A minibinder for a Campylobacter plasmid stabilization system protein

The target is a plasmid stabilization system protein from Campylobacter.

Target sequence: MKIVESDKFKKELNNILAFIAKDSVSAKNYFSKSLKDAILCIDNMPYKFRKSTLFNDENIRDFIFKKYVIPYYIDSKNNKILLITIYKNNLVK

Starting binder sequence: SKRAKYEKARRVIREGFKTMIDDASEDAFTEFLETAINIYENGLNVDNNDVRKLIRIFQREIKNDKVSEKVKRRLRELIEELREVIRM

Predicted structure:
Amino acid sequence: MKIVESDKFKKELNNILAFIAKDSVSAKNYFSKSLKDAILCIDNMPYKFRKSTLFNDENIRDFIFKKYVIPYYIDSKNNKILLITIYKNNLVK
Amino acid sequence: SKRAKYEKARRVIREGFKTMIDDASEDAFTEFLETAINIYENGLNVDNNDVRKLIRIFQREIKNDKVSEKVKRRLRELIEELREVIRM
Repeated sequence: MKIVESDKFKKELNNILAFIAKDSVSAKNYFSKSLKDAILCIDNMPYKFRKSTLFNDENIRDFIFKKYVIPYYIDSKNNKILLITIYKNNLVK
Repeated sequence: SKRAKYEKARRVIREGFKTMIDDASEDAFTEFLETAINIYENGLNVDNNDVRKLIRIFQREIKNDKVSEKVKRRLRELIEELREVIRM
């Protein structure tokens, strides 16, 4: 399946990368590369990770990467995986 | 109350998800998921601008000839529920 990044995912990732880069550009680059590598695990086994509680549907899953959660949508009909956003583990209570 | 407003928005989002997942255009469904996540992130401080964005997404899909009349009817019902959320 093709990994597709939503506009919200891109925006939130850029905010995270900018925050890290204030402390260390090297740490930002390592995070970005590590995230790219980790995302490949989603394509390999898209149903491996936990079902997201936000939508309560088998096709929306949460990928955990370090302190971050990446909800994604498995769109088998269009042969793609949509990365919806990225956030620290502090979602709606 | 803020809790009641949030819980109603959540219910409409879940019904919207079920209504749109198989029949909506890819772009509309993507925009819906993004907007729903924004509402969840704000929690009890529901932003009416996000609720209005959900309405606009549904209104656009109602005009889409590829969407069935059954789905359009359900989207019209959900729009009315979202208008109620704005008034809460």

All structures here are computed rather than measured, so every effect on binding is a prediction.

The first step makes three swaps in the binder's second helix, F29I/E34R/N38S. Binder Phe29 rests against target Tyr73. Binder Glu34 hydrogen bonds to target Ser6 and the backbone of Asp7 and Lys8, and binder Asn38 also bonds to that lysine. The prediction is that these swaps weaken binding. The variant cannot be placed reliably on the target. Losing the hydrogen bonds is a plausible cause, but no single swap can be blamed. The starting design remains the current lead.

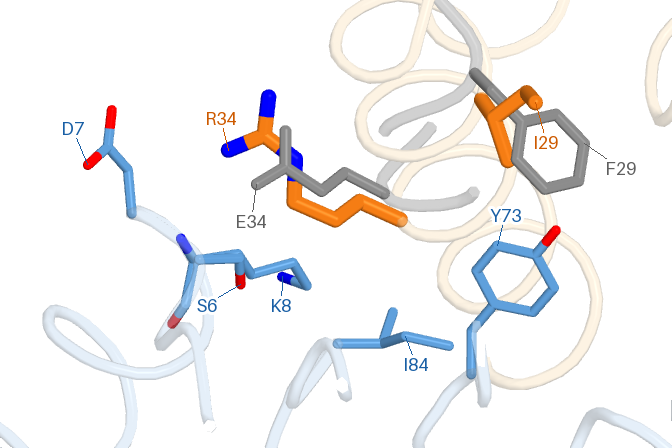
E34R and F29I near target Ser6, Asp7, Lys8 and Tyr73, with old side chains in gray, new ones in orange and target residues in blue. Here and below, any dashes link polar atoms that lie close in one sampled model; the text goes by what most predictions agree on, which may be fewer bonds.

R3Q changes binder Arg3, a first-helix residue with no lasting target contact. Given this swap, the variant is expected to bind about as well as the current lead. Gln3 makes no lasting contact either, which probably explains the indifference. The swap is not kept.

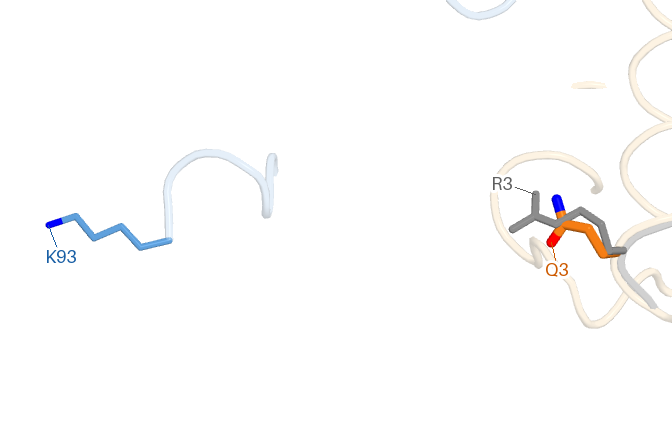
R3Q, shown with target Lys93.

Y40F removes the hydroxyl from Tyr40 in the binder's second helix. This tyrosine lies against target Leu54 and Phe55 and hydrogen bonds to the Leu54 backbone. Relative to the current lead, the predicted association is essentially unaltered. Phe40 still touches both residues, and binder Arg14 now bonds to the Leu54 backbone, so the hydroxyl seems dispensable. The lead retains tyrosine.

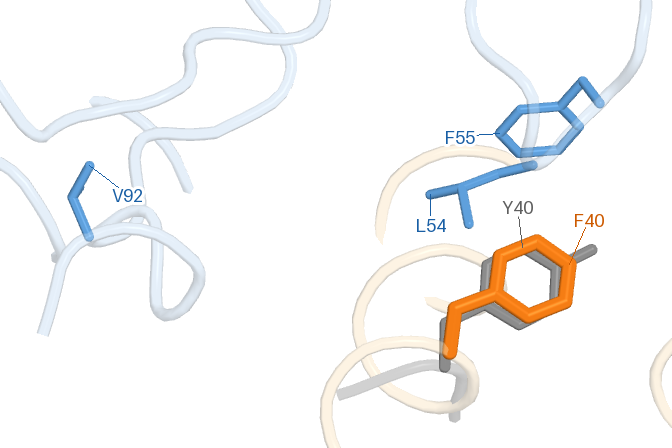
Y40F with target Leu54, Phe55 and Val92.

E41L replaces the next residue along the binder helix, Glu41, which forms a salt bridge with target Lys8. In this model, the swap leaves the binder far better at binding. Leu41 settles against target Tyr87. Elsewhere, binder Ile37 trades target Thr85 for Pro71 and Ile84, and binder Asp22 gains a salt bridge to target Lys77, while hydrogen bonds from binder Glu34 to target Asp7 and binder Asn38 to target Lys8 disappear. Covering an aromatic surface is probably worth more here than a charge pair that competes with water. This variant becomes the current lead.

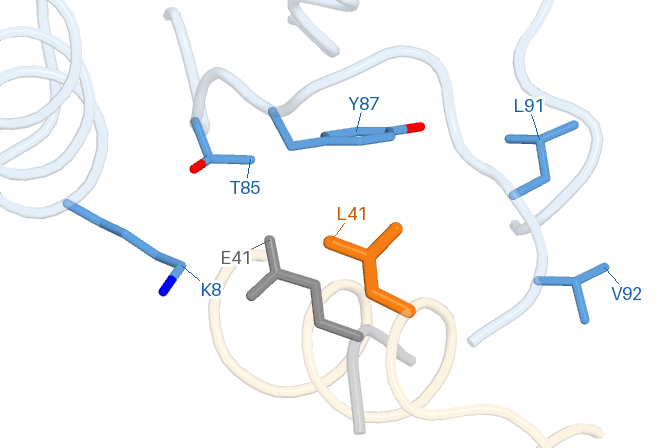
E41L among target Lys8, Thr85 and Tyr87.

I37S puts a small polar residue one turn earlier, where binder Ile37 touches target Leu54, Phe55, Pro71 and Ile84. As a result, predicted affinity rises sharply. Ser37 touches only Phe55, but binder Glu34 regains its bond to the target Asp7 backbone and fits against target Ser6. Perhaps isoleucine, which branches close to the backbone, keeps the helix from seating well despite its wider contact. The current lead now carries I37S/E41L.

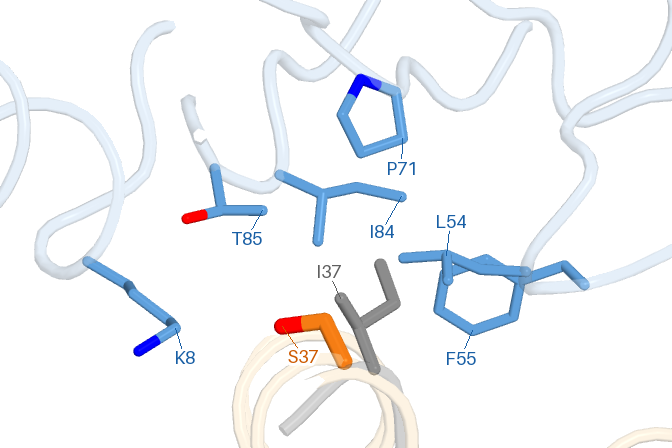
I37S beside target Leu54, Phe55, Pro71 and Ile84.

I21N alters the end of the binder's first helix, where Ile21 leans on target Tyr73. The likely effect, by the model, is weaker binding. Asn21 hydrogen bonds to that tyrosine, but an amide must give up water to do so, and the bond apparently does not repay the lost nonpolar contact. Isoleucine stays.

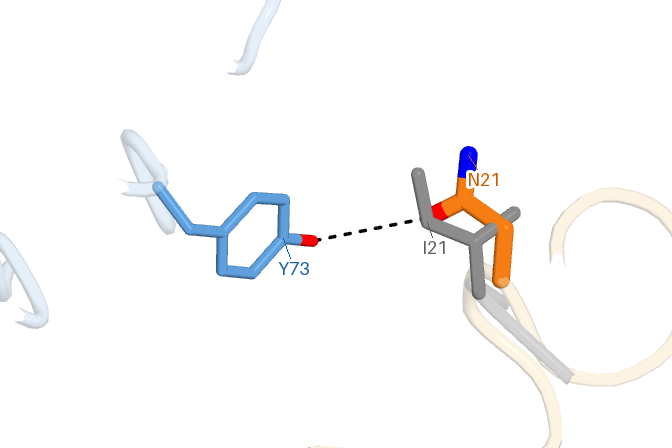
I21N next to target Tyr73.

E26K reverses a charge near the start of the binder's second helix. Glu26 touches target Asn78 and forms a salt bridge with target Lys80, while sitting near the target's similarly charged Asp75. Given this reversal, the variant is expected to fall short of the current lead in binding. Lys26 retains only the Asn78 contact. The attraction to Lys80 seems to outweigh any repulsion from Asp75, and the swap is dropped.

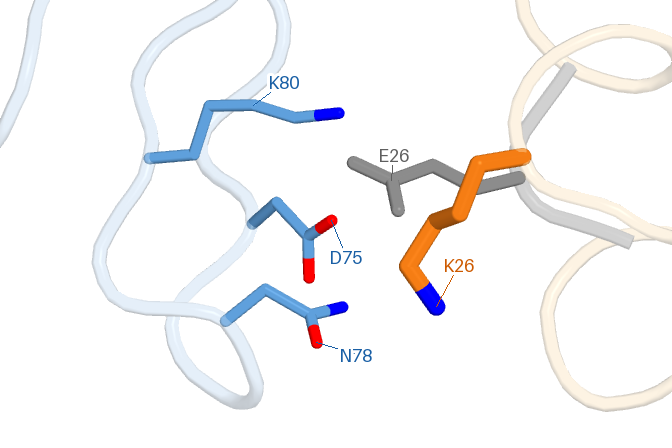
E26K with target Asp75, Asn78 and Lys80.

Y40L substitutes an aliphatic side chain for the ring of binder Tyr40, which rests on target Leu54 and Phe55. Relative to the current lead, the modeled association weakens. Leu40 reaches the same residues, but binder Glu34 loses its bond to target Ser6 and lies near the negative target Asp7. Since phenylalanine is tolerated in the starting design, a broad ring may help hold the helix in position. The lead is unchanged.

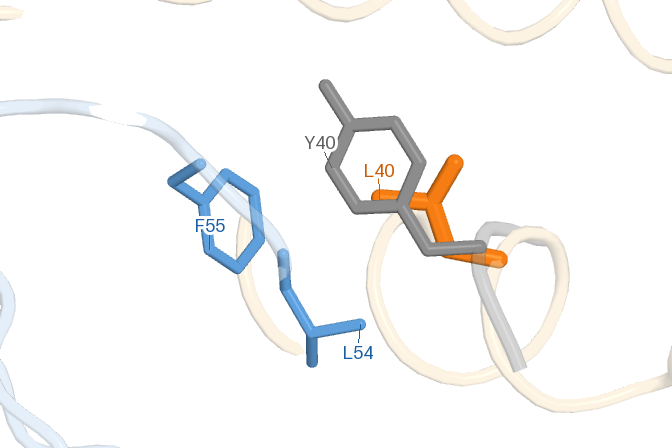
Y40L beside target Leu54 and Phe55.

L41D places a short acidic side chain where binder Leu41 meets target Leu54 and Tyr87. In this model, the binder becomes far worse at binding. Asp41 pairs with target Lys8 but also approaches target Glu12, and binder Ser37 and Glu34 lose their contact with target Phe55 and hydrogen bond to target Ser6, respectively. Lost nonpolar contact and charge repulsion probably both contribute. Leucine is retained.

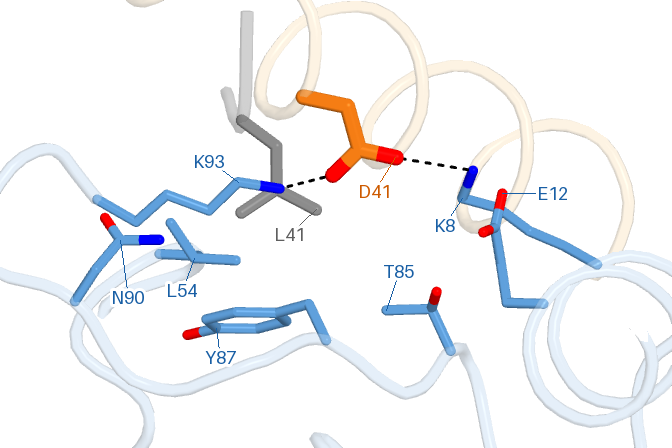
L41D among target Lys8, Glu12, Leu54 and Tyr87.

L33Y enlarges Leu33, which sits midway along the binder's second helix among target Phe55, Tyr73 and Ile84. As a result, much of the predicted affinity is lost. No dependable bound arrangement emerges, which suggests that the space accepting leucine cannot take a longer, rigid ring with a polar tip. The swap is discarded.

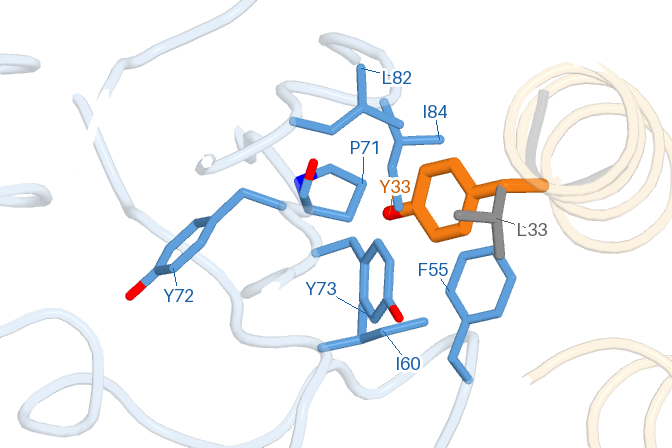
L33Y laid onto the earlier design's pose, with target Phe55, Pro71, Tyr73 and Ile84.

The next step combines E26Y/L33I/E34V. Binder Glu26 pairs with target Lys80, binder Leu33 touches target Phe55, Tyr73 and Ile84, and binder Glu34 bonds to the target segment from Ser6 to Lys8. The prediction is that the combination weakens binding. Tyr26 spreads over target Val4, Tyr73, Asp75, Lys80 and Leu82 and hydrogen bonds to Asp75. However, Ile33 no longer reaches Tyr73, and Val34 merely grazes Ile84. The losses may outweigh the new contacts, although the individual effects cannot be separated. None of the swaps is kept.

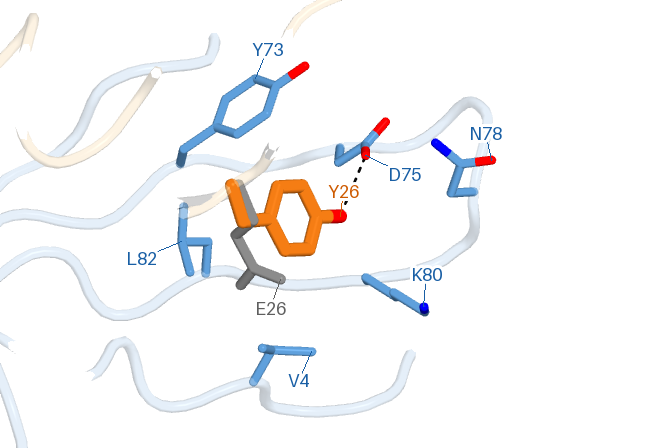
E26Y with the old binder laid onto the new pose, near target Val4, Tyr73, Asp75, Lys80 and Leu82.

S37Q lengthens binder Ser37, whose contact is with target Phe55. Given this swap, the variant is expected to bind far less well than the current lead, and it is set aside. Its position on the target is uncertain. One possibility is that glutamine pushes an amide into largely nonpolar surroundings without finding hydrogen bond partners.

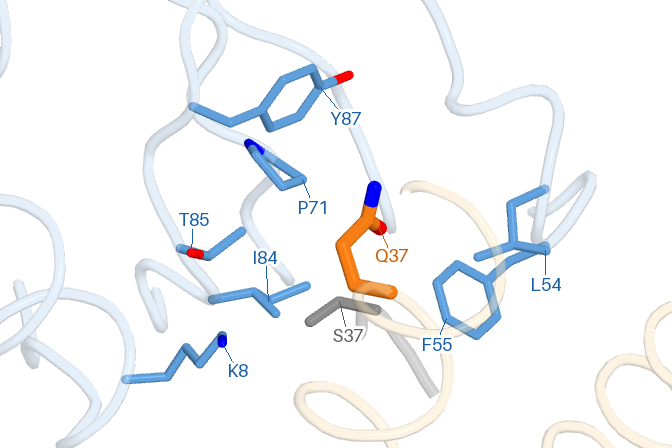
S37Q among target Leu54, Phe55, Pro71 and Ile84.

I21H puts a polar ring where binder Ile21 meets target Tyr73. Relative to the current lead, the computed association is weaker. His21 only brushes the tyrosine. Together with the asparagine result, this suggests that the position needs a nonpolar side chain lying closely against the target ring. The lead keeps Ile21.

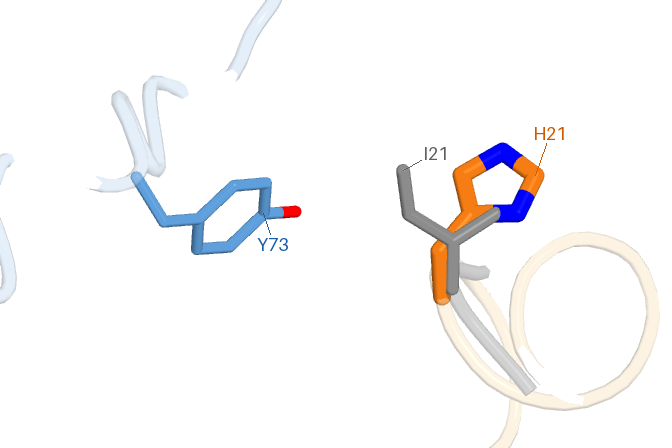
I21H next to target Tyr73.

L41E returns the starting glutamate to the binder in place of the leucine that touches target Leu54 and Tyr87. In this model, the swap leaves the binder much worse at binding. Glu41 forms a salt bridge with target Lys8 and a hydrogen bond with target Thr85, yet lies close to target Glu12, and binder Ser37 loses target Phe55. Both acids fare poorly, so the trouble is probably charge and lost nonpolar surface rather than length. Leu41 stays.

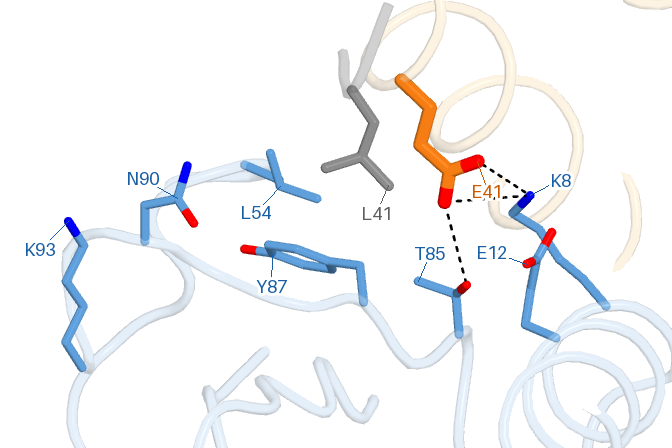
L41E with target Lys8, Glu12, Thr85 and Tyr87.

T30I makes Thr30, which rests on target Leu82 from the binder's second helix, larger and fully nonpolar. As a result, predicted affinity drops steeply, and the swap is rejected. The model gives no trustworthy complex, so contacts cannot explain the loss, though crowding is a possibility.

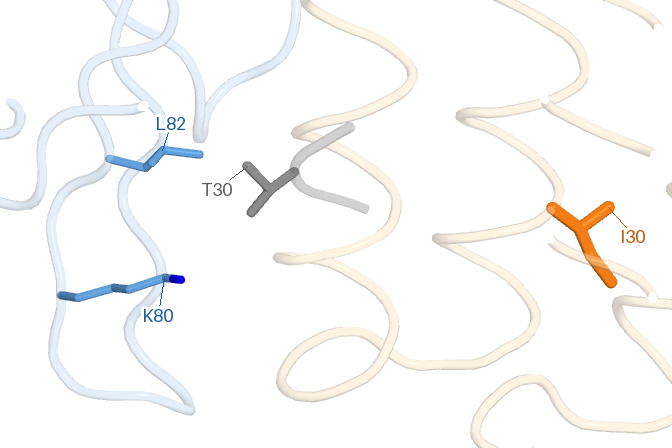
T30I laid onto the earlier design's pose, beside target Lys80 and Leu82.

D23E/F29M/S37Y changes a binder loop and the helix that follows. Asp23, in the loop, has no regular target partner, Phe29 touches target Tyr73, and Ser37 touches target Phe55. The prediction is that these swaps together strengthen binding. Glu23 only skims target Lys77, and Met29 keeps the Tyr73 contact. Tyr37 lies against target Leu54, Phe55, Pro71, Ile84 and Thr85 and hydrogen bonds to target Ser52. Contacts around target Leu54 and Phe55 also shift, with gains for binder Arg10 and Ile13 and losses for binder Ala36, Tyr40 and Leu41.

Tyr37 offers an attractive explanation, since it covers nonpolar surface and satisfies its hydroxyl without isoleucine's branch near the backbone. No variant isolates it, however, so the credit belongs to the set. All three swaps enter the current lead.

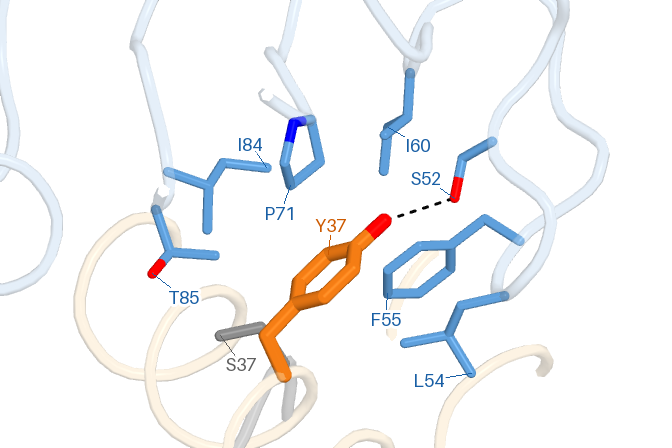
S37Y among target Ser52, Leu54, Phe55, Pro71, Ile84 and Thr85.

T30L places leucine where binder Thr30 still touches target Leu82. Given this swap, the variant is expected to fall far short of the current lead in binding, and it is not kept. Again no reliable placement is found. Leucine generally suits helices and branches differently from isoleucine, so their shared result points to limited room or a need for the threonine hydroxyl.

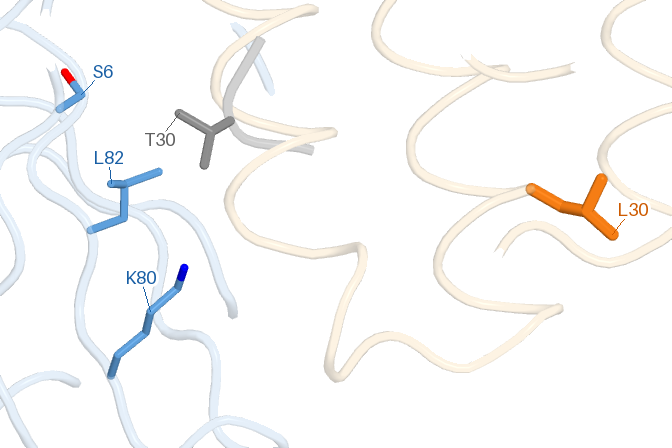
T30L laid onto the earlier design's pose, with target Ser6, Lys80 and Leu82.

The best design overall carries D23E/F29M/I37Y/E41L relative to the start. It is predicted to bind far better than the starting design, and its interface is modeled with confidence.

Final binder sequence: SKRAKYEKARRVIREGFKTMIDEASEDAMTEFLETAYNIYLNGLNVDNNDVRKLIRIFQREIKNDKVSEKVKRRLRELIEELREVIRM

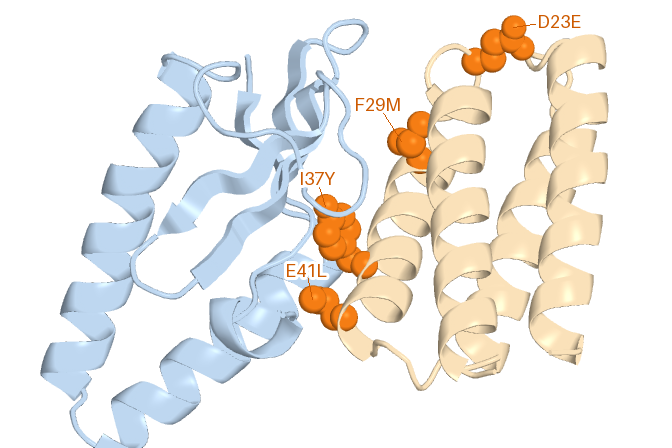
The whole final complex, with the target pale blue, the binder pale orange and side chains that differ from the start as orange spheres.

The predictions favor a binder whose helices cover the nonpolar surface formed by target Leu54, Phe55, Pro71, Tyr73, Ile84 and Tyr87. The binder's first helix supplies Ile13, Phe17 and Ile21, with isoleucine preferred to polar residues at 21. Its second helix does best with leucine at 33, an aromatic ring at 40 and leucine at 41. At binder position 37, serine is preferred to isoleucine or glutamine, and tyrosine, accompanied by Glu23 and Met29, gives the best modeled binding.

Around this core, the favored designs keep binder Glu26 paired with target Lys80, binder Thr30 against target Leu82, and binder Glu34 bonded to target Ser6 and the neighboring backbone. On the binder, the predictions argue against lysine at 26 and, most strongly, against acids at 41, larger nonpolar residues at 30, tyrosine at 33 and glutamine at 37.